# Mutating a nanobody against a bacterial VOC domain-containing protein

The target, a bacterial VOC domain-containing protein: MTNRLSPVPEGFHTVTPYLMVPDADRMVGFMEQTFAAEETFRARGSAGGTHVEVRVGDSMVMIGGLPGRDPQPAAIFLYMGGVDDIYGRALAAGATPIEEPEDRHSDGDRRAGFADPFGNSWFVAQRIEDISREELQERYDGRA

The starting nanobody, numbered sequentially rather than by an antibody scheme: EVQLVESGGGLVQAGGSLRLSCVASGITISDHAMAWYRQPPGNERDWVATIYQERTVYADSVKGRFTVSRDNAKNTLYLQMNSLEPEDTATYYCWDGKNRIWGQGTLVTVSS

A model of the two together, with the target as the first chain:
Amino acid sequence: MTNRLSPVPEGFHTVTPYLMVPDADRMVGFMEQTFAAEETFRARGSAGGTHVEVRVGDSMVMIGGLPGRDPQPAAIFLYMGGVDDIYGRALAAGATPIEEPEDRHSDGDRRAGFADPFGNSWFVAQRIEDISREELQERYDGRA
Amino acid sequence: EVQLVESGGGLVQAGGSLRLSCVASGITISDHAMAWYRQPPGNERDWVATIYQERTVYADSVKGRFTVSRDNAKNTLYLQMNSLEPEDTATYYCWDGKNRIWGQGTLVTVSS
């Protein structure tokens, strides 16, 4: 019987990043080139700008585009395979390096980082070693 | 006006080598992230390699066989392709990441 409407729309998760940029098309293009992201929806936003929804892996990212908008940079951490490929694509798409691809013993991850043309920070990592939470703390204590 | 002009493509036997060139005008390539992409017949354009300052990064499918480099004095980007395989057959494009501009492409055909 009941056709109960889910509070979380299909394709979304409770926590959904929302990027605020002056140029939505450029932001979407960067994500498509870098992450093989897919634009799934576009509309005129409630504030007169552009609203875009872009899928990255299993997650939805919303983009609010409004010309003249002051930067409100975000930091996004992604777990995906192909870290080195993503890093090279990001640079080709106009990103600047933050961290070159590197295996990080203390984290059990291979990770890279870059800033997009709007100043958002993107960190991409792939789990390469399964370590316990207890072991993680011991490794962090040893990094200093 | 920014222009990128690729050259050096052609027909080559498997195992062979080619060197592609991309001559840039209207920009100084040392200031930009530059990349090579390729489009195999009937497929989408796919990333091959990026050079940015002293950094070079390669797609897994070409790592160890291809080398991207540039000559700042000639404002020219290069792609040295060694140990070519039939799967490397594609139109190769030069890309300027800052201006988001493509070259016209140069065709590479690798015969078995």

All structures and changes in binding described here were predicted by computation, and none was measured.

Round 1. Changing Tyr52 to Lys in the binder's CDR2 was predicted to be very harmful. The tyrosine had rested against target Pro97, and with lysine the model found no reliable binding arrangement. Aromatic rings pair well with proline, and a flexible, charged chain was probably a poor substitute.

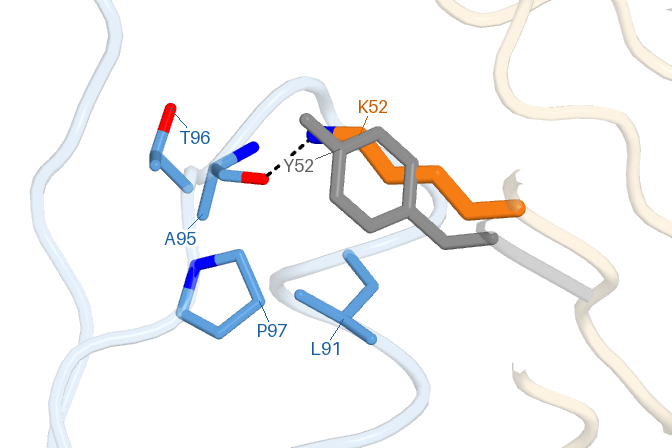
Tyr52 to Lys near Leu91, Ala95, Thr96 and Pro97, with the old side chain gray, the new one orange and target residues blue. Only one of the repeated predictions is pictured each time, with dashes for its possible hydrogen bonds; the discussion ignores those that don't recur across predictions.

Round 2. Ala59 to Thr in CDR2, together with Lys98 to Asn in CDR3, outperformed the starting design in silico. Ala59 had only grazed target Asp85, whereas threonine hydrogen-bonded to it. Neither residue at 98 held a steady contact, and binder Asp46 lost its salt bridge to target Arg89. The new hydrogen bond was a plausible source of the gain, though neither mutation was tested alone. Both were carried forward in the new incumbent.

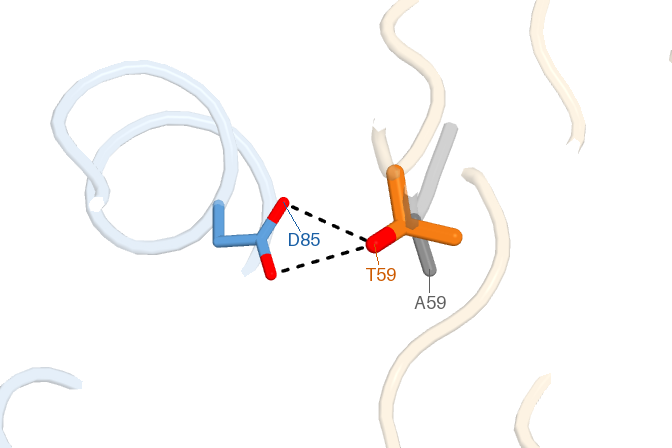
Ala59 to Thr beside target Asp85.

Round 3. With Arg55 to Phe and Thr59 to Tyr, both in CDR2, the design scored far below the incumbent. No dependable complex emerged. Arg55 had lain against target Pro97 and formed a salt bridge with Glu100, which phenylalanine cannot do, while Thr59 had supplied the bond to target Asp85. Either substitution could have been responsible.

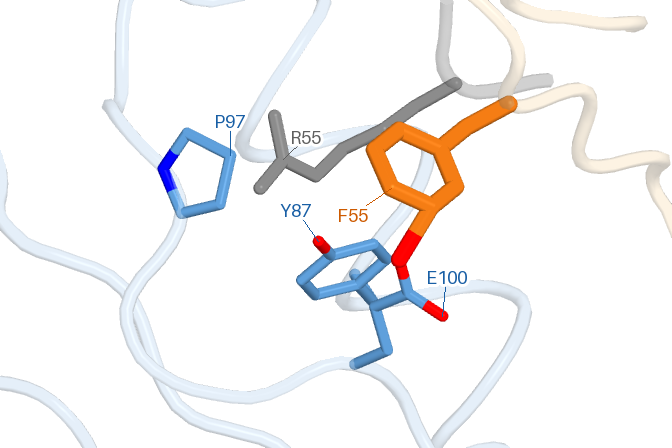
Arg55 to Phe with target Tyr87, Pro97 and Glu100.

Round 4. Ala33 to Arg, in CDR1, made binding much less likely by the model. The alanine had made only glancing contact with target Leu91, and the variant could not be placed with confidence. Arginine was presumably too long for the space there.

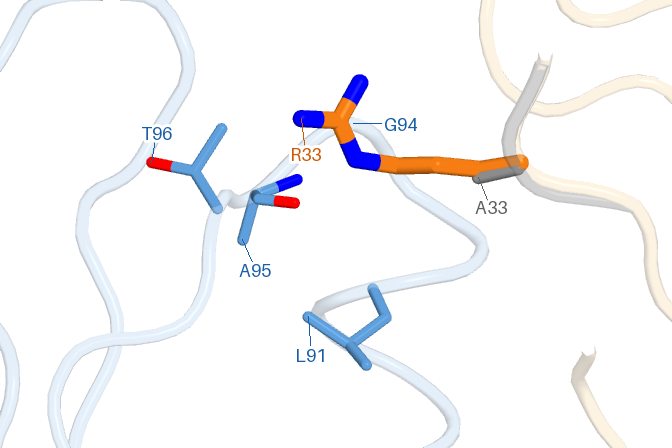
Ala33 to Arg, laid onto the incumbent's pose, near target Leu91, Gly94, Ala95 and Thr96.

Round 5. Tyr52 to Asp underperformed by a wide margin in silico. Aspartate gave up the contact with target Pro97 and merely brushed Leu91. Binder Thr50 and Val57 lost their packing against target Gly88, and binder Arg55 traded packing on Glu100 for Leu91. With both charges now disfavored at 52, the ring seemed to help seat the whole of CDR2.

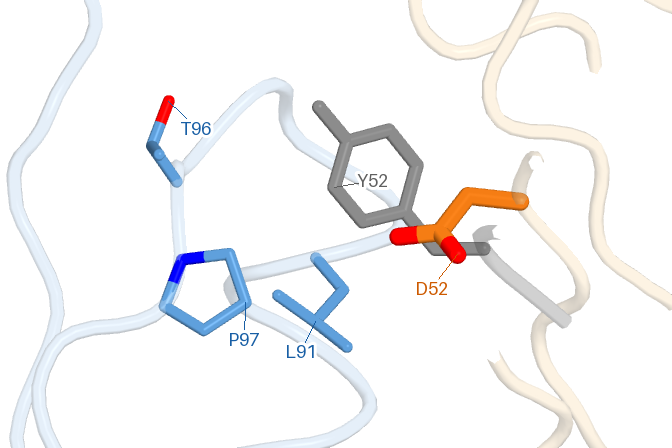
Tyr52 to Asp near target Leu91, Thr96 and Pro97.

Round 6. Arg55 to Tyr was predicted to weaken binding greatly. The ring lay against target Tyr87, Leu91 and Glu100, but the salt bridge and the Pro97 contact were gone, and binder Arg100 no longer leaned on target Arg26. Aromatic packing apparently could not replace the charge pair.

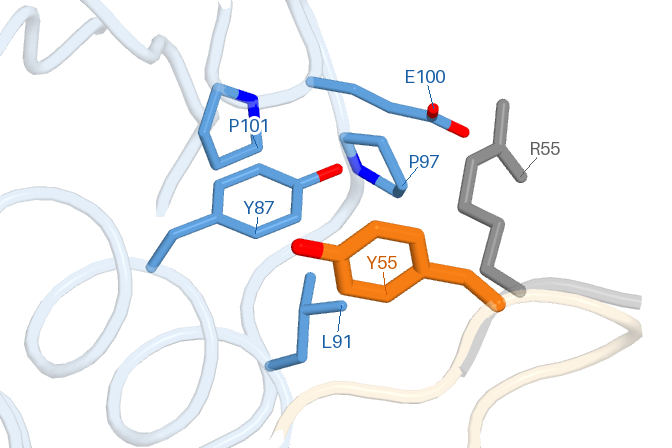
Arg55 to Tyr among target Tyr87, Leu91, Pro97, Glu100 and Pro101.

Round 7. Gly97 to Val, in CDR3, scored far below the incumbent. Glycine had sat just within reach of target Ala92 and Gly94. The valine variant adopted a different pose, with the new side chain against target Gly29, suggesting that the original arrangement had no room for it.

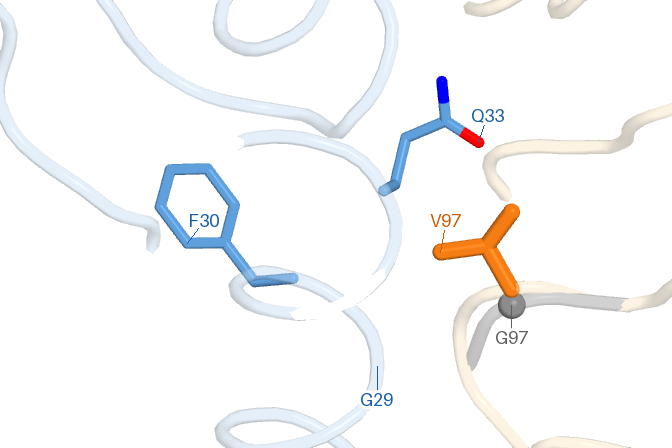
Gly97 to Val near target Gly29, Phe30 and Gln33, with the old binder laid onto the new pose.

Round 8. Ala33 to Asn was predicted to strengthen binding. Where alanine had scarcely reached target Leu91, asparagine hydrogen-bonded to the backbone of Leu91 and Ala95 and lay against Gly94. Binder Ala35 gained contact with target Ala92, although Thr50 and Arg55 lost packing against target Gly88 and Glu100, respectively. Unlike arginine, a compact amide seemed to fit the exposed backbone where the target's helix ends. This design became the incumbent.

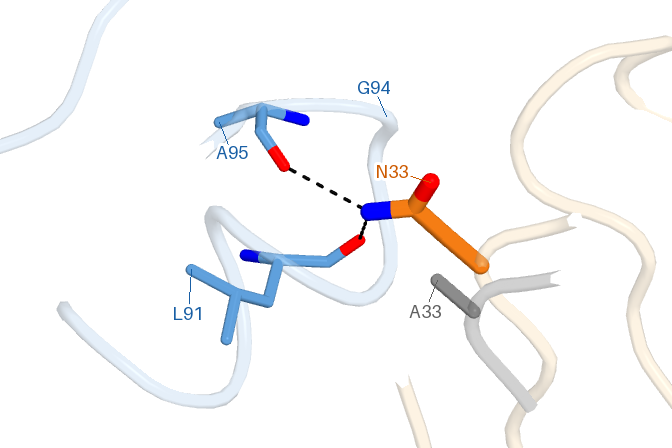
Ala33 to Asn beside target Leu91, Gly94 and Ala95.

Round 9. Arg55 to Glu underperformed the incumbent in silico. Glutamate hydrogen-bonded to target Tyr87 and made contact with Glu100, but it left Pro97 and turned a salt bridge into two neighboring negative charges. As in round 6, new contacts did not appear to compensate for the missing arginine.

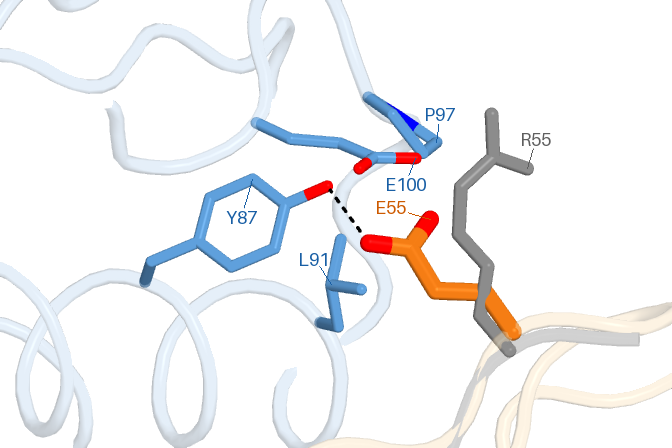
Arg55 to Glu with target Tyr87, Leu91, Pro97 and Glu100.

Round 10. The pairing of Tyr52 to Pro with Asn98 to Ser was predicted to be severely harmful, and it gave no credible complex. In the incumbent, Tyr52 covered target Pro97 and Asn98 made a backbone hydrogen bond to target Arg26. Earlier results at 52 cast suspicion on the proline, which also constrains the backbone, but the two effects could not be separated.

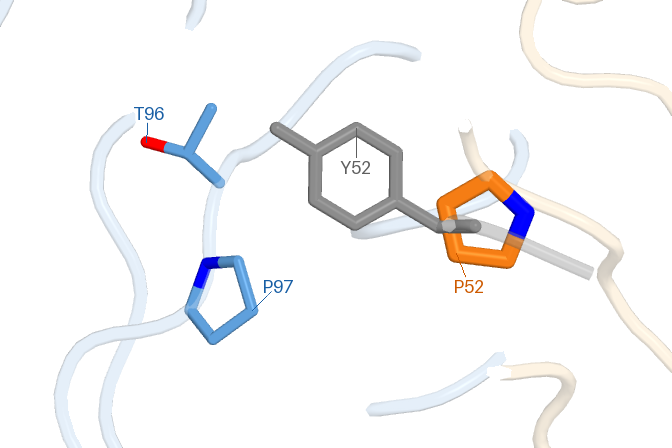
Tyr52 to Pro near target Thr96 and Pro97.

Round 11. Gly97 to Ile left the design much less likely to bind, by the model. Glycine had lightly touched target Arg26, Ala92, Ala93 and Gly94, and with isoleucine the docking became uncertain. Like valine, it may have crowded the target or disturbed a loop shape that needed glycine.

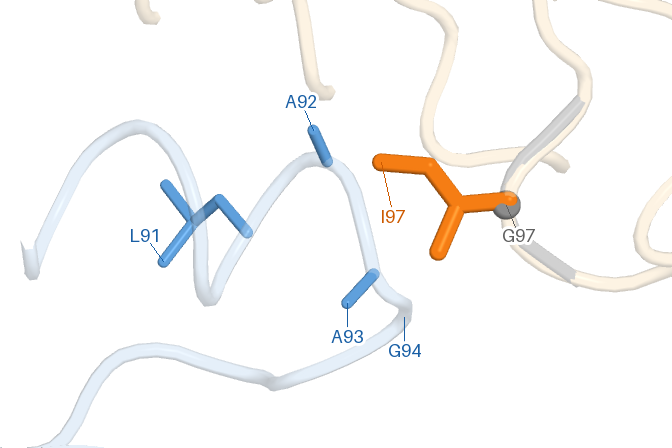
Gly97 to Ile, laid onto the incumbent's pose, beside target Leu91, Ala92, Ala93 and Gly94.

Round 12. Combining Tyr52 to Trp with Gly97 to Ser scored far below the incumbent. The model could not settle on a complex, so there was no telling whether tryptophan could take over the contact with target Pro97, or serine fit near Ala92. Both mutations added bulk at sensitive positions, and neither could be blamed individually.

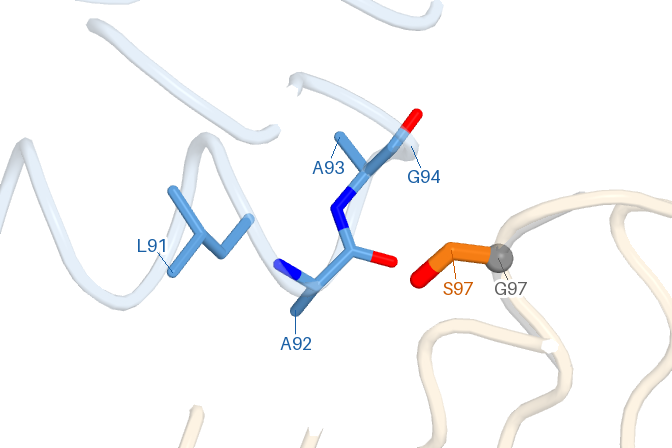
Gly97 to Ser, laid onto the incumbent's pose, beside target Leu91, Ala92, Ala93 and Gly94.

Round 13. Ala35 to Leu, in CDR1, was predicted to weaken binding sharply. The alanine had been in direct contact with target Ala92, and the variant had no trustworthy pose. Leucine probably held apart two surfaces that had met closely through methyl groups.

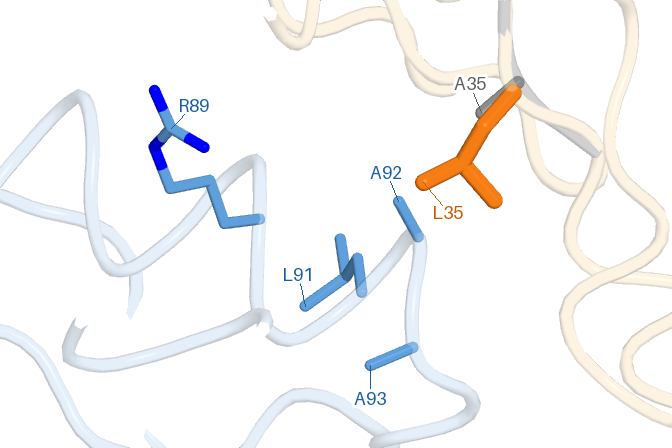
Ala35 to Leu, laid onto the incumbent's pose, near target Arg89, Leu91, Ala92 and Ala93.

Round 14. Val57 to Tyr, in CDR2, outperformed the incumbent in silico. Tyrosine kept valine's contacts with target Tyr87 and Gly88, extended to Leu91 and Glu100, and hydrogen-bonded to Glu100. Binder Tyr52 also reached target Leu91, while Asn33 and Arg55 lost contact with target Gly94 and Pro97, respectively. Here there seemed to be room for a ring that covered nonpolar surface and delivered a hydroxyl to the carboxylate. The mutation was kept, giving a new incumbent.

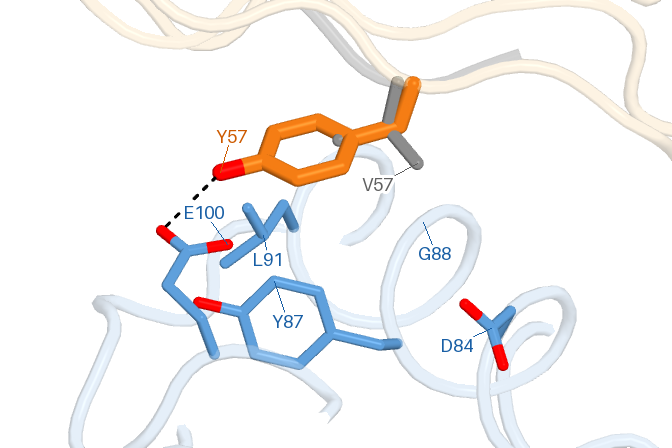
Val57 to Tyr among target Asp84, Tyr87, Gly88, Leu91 and Glu100.

Round 15. Tyr57 to Asn scored far below that design. No convincing complex remained in place of the tyrosine's contacts with target Tyr87, Gly88, Leu91 and Glu100. Asparagine was likely too polar to cover this patch as valine and tyrosine had, and too short to reach Glu100.

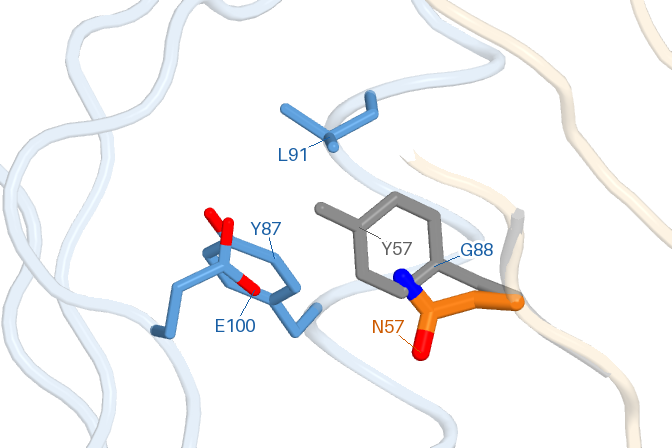
Tyr57 to Asn, laid onto the incumbent's pose, near target Tyr87, Gly88, Leu91 and Glu100.

Round 16. Thr50 to Ile, in CDR2, was predicted to be very harmful. Threonine had hydrogen-bonded to the backbone of target Gly88 while nestling against Leu91 and Ala92, and the variant's placement was unreliable. Isoleucine keeps the branching but swaps the hydroxyl for a larger nonpolar group, so both the lost bond and crowding could have contributed.

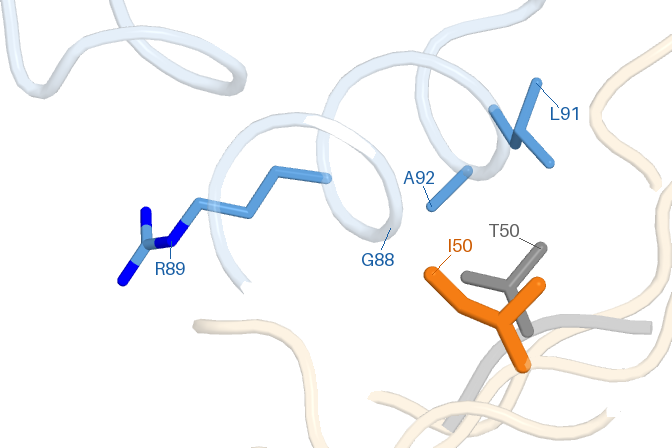
Thr50 to Ile beside target Gly88, Arg89, Leu91 and Ala92.

Round 17. Asn98 to Arg was predicted to be harmless but no help, and the incumbent stayed. Asparagine had only skimmed target Arg26, and arginine found no steady partner. Binder Asn33 shifted a backbone hydrogen bond from target Ala95 to Ala92, and binder Ala35 lost its contact with Ala92. The side chain at 98 seemed to contribute little.

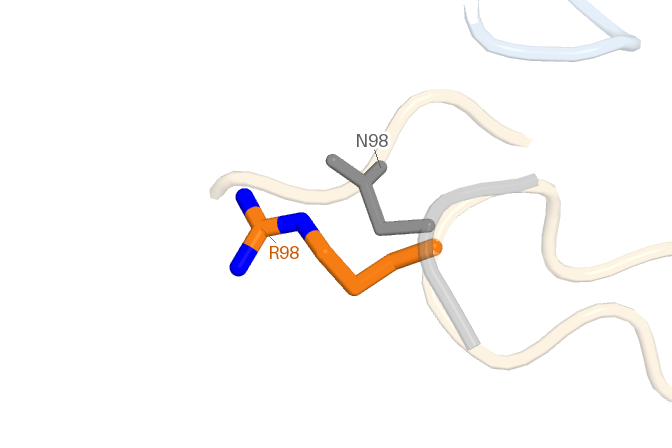
Asn98 to Arg, with no target residue close enough to be drawn.

The best design was the one from round 14, carrying Ala33 to Asn, Val57 to Tyr, Ala59 to Thr and Lys98 to Asn. It far outperformed the starting nanobody in silico, and its interface was predicted with confidence.

Its sequence: EVQLVESGGGLVQAGGSLRLSCVASGITISDHNMAWYRQPPGNERDWVATIYQERTYYTDSVKGRFTVSRDNAKNTLYLQMNSLEPEDTATYYCWDGNNRIWGQGTLVTVSS

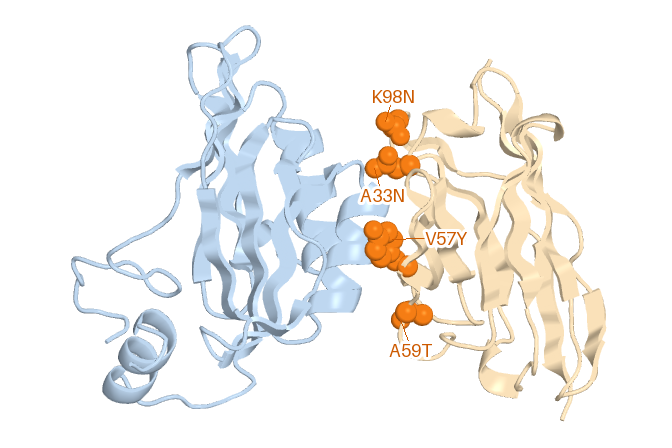
The final complex, with the target pale blue, the binder pale orange and side chains that differ from the start as orange spheres.

The predictions favor a binder that fits closely along the target helix from Asp85 to Ala92. In the final model, framework Trp47 lay over target Asp85, Gly88 and Arg89, and Asp46 again paired with Arg89. Binder Tyr37 and Trp95 flanked target Ala92, and Tyr37 and Arg100 hydrogen-bonded to target Gln33, though none of these binder positions was varied.

Among the binder positions tested, the model prefers compact polar side chains at the target's backbone: Asn33 for Leu91 and Ala95, and Thr50 for Gly88. Thr59 suits target Asp85, although it was only introduced as part of a pair. Tyrosines at 52 and 57 are favored to cover target Pro97, Leu91 and Tyr87, with Tyr57 and a positive Arg55 together engaging target Glu100. Position 98 appears tolerant. The predictions argue against added bulk at Ala35 and Gly97, a long side chain at 33, a charge at 52, a short polar residue at 57, and giving up the hydroxyl at 50 or the positive charge at 55.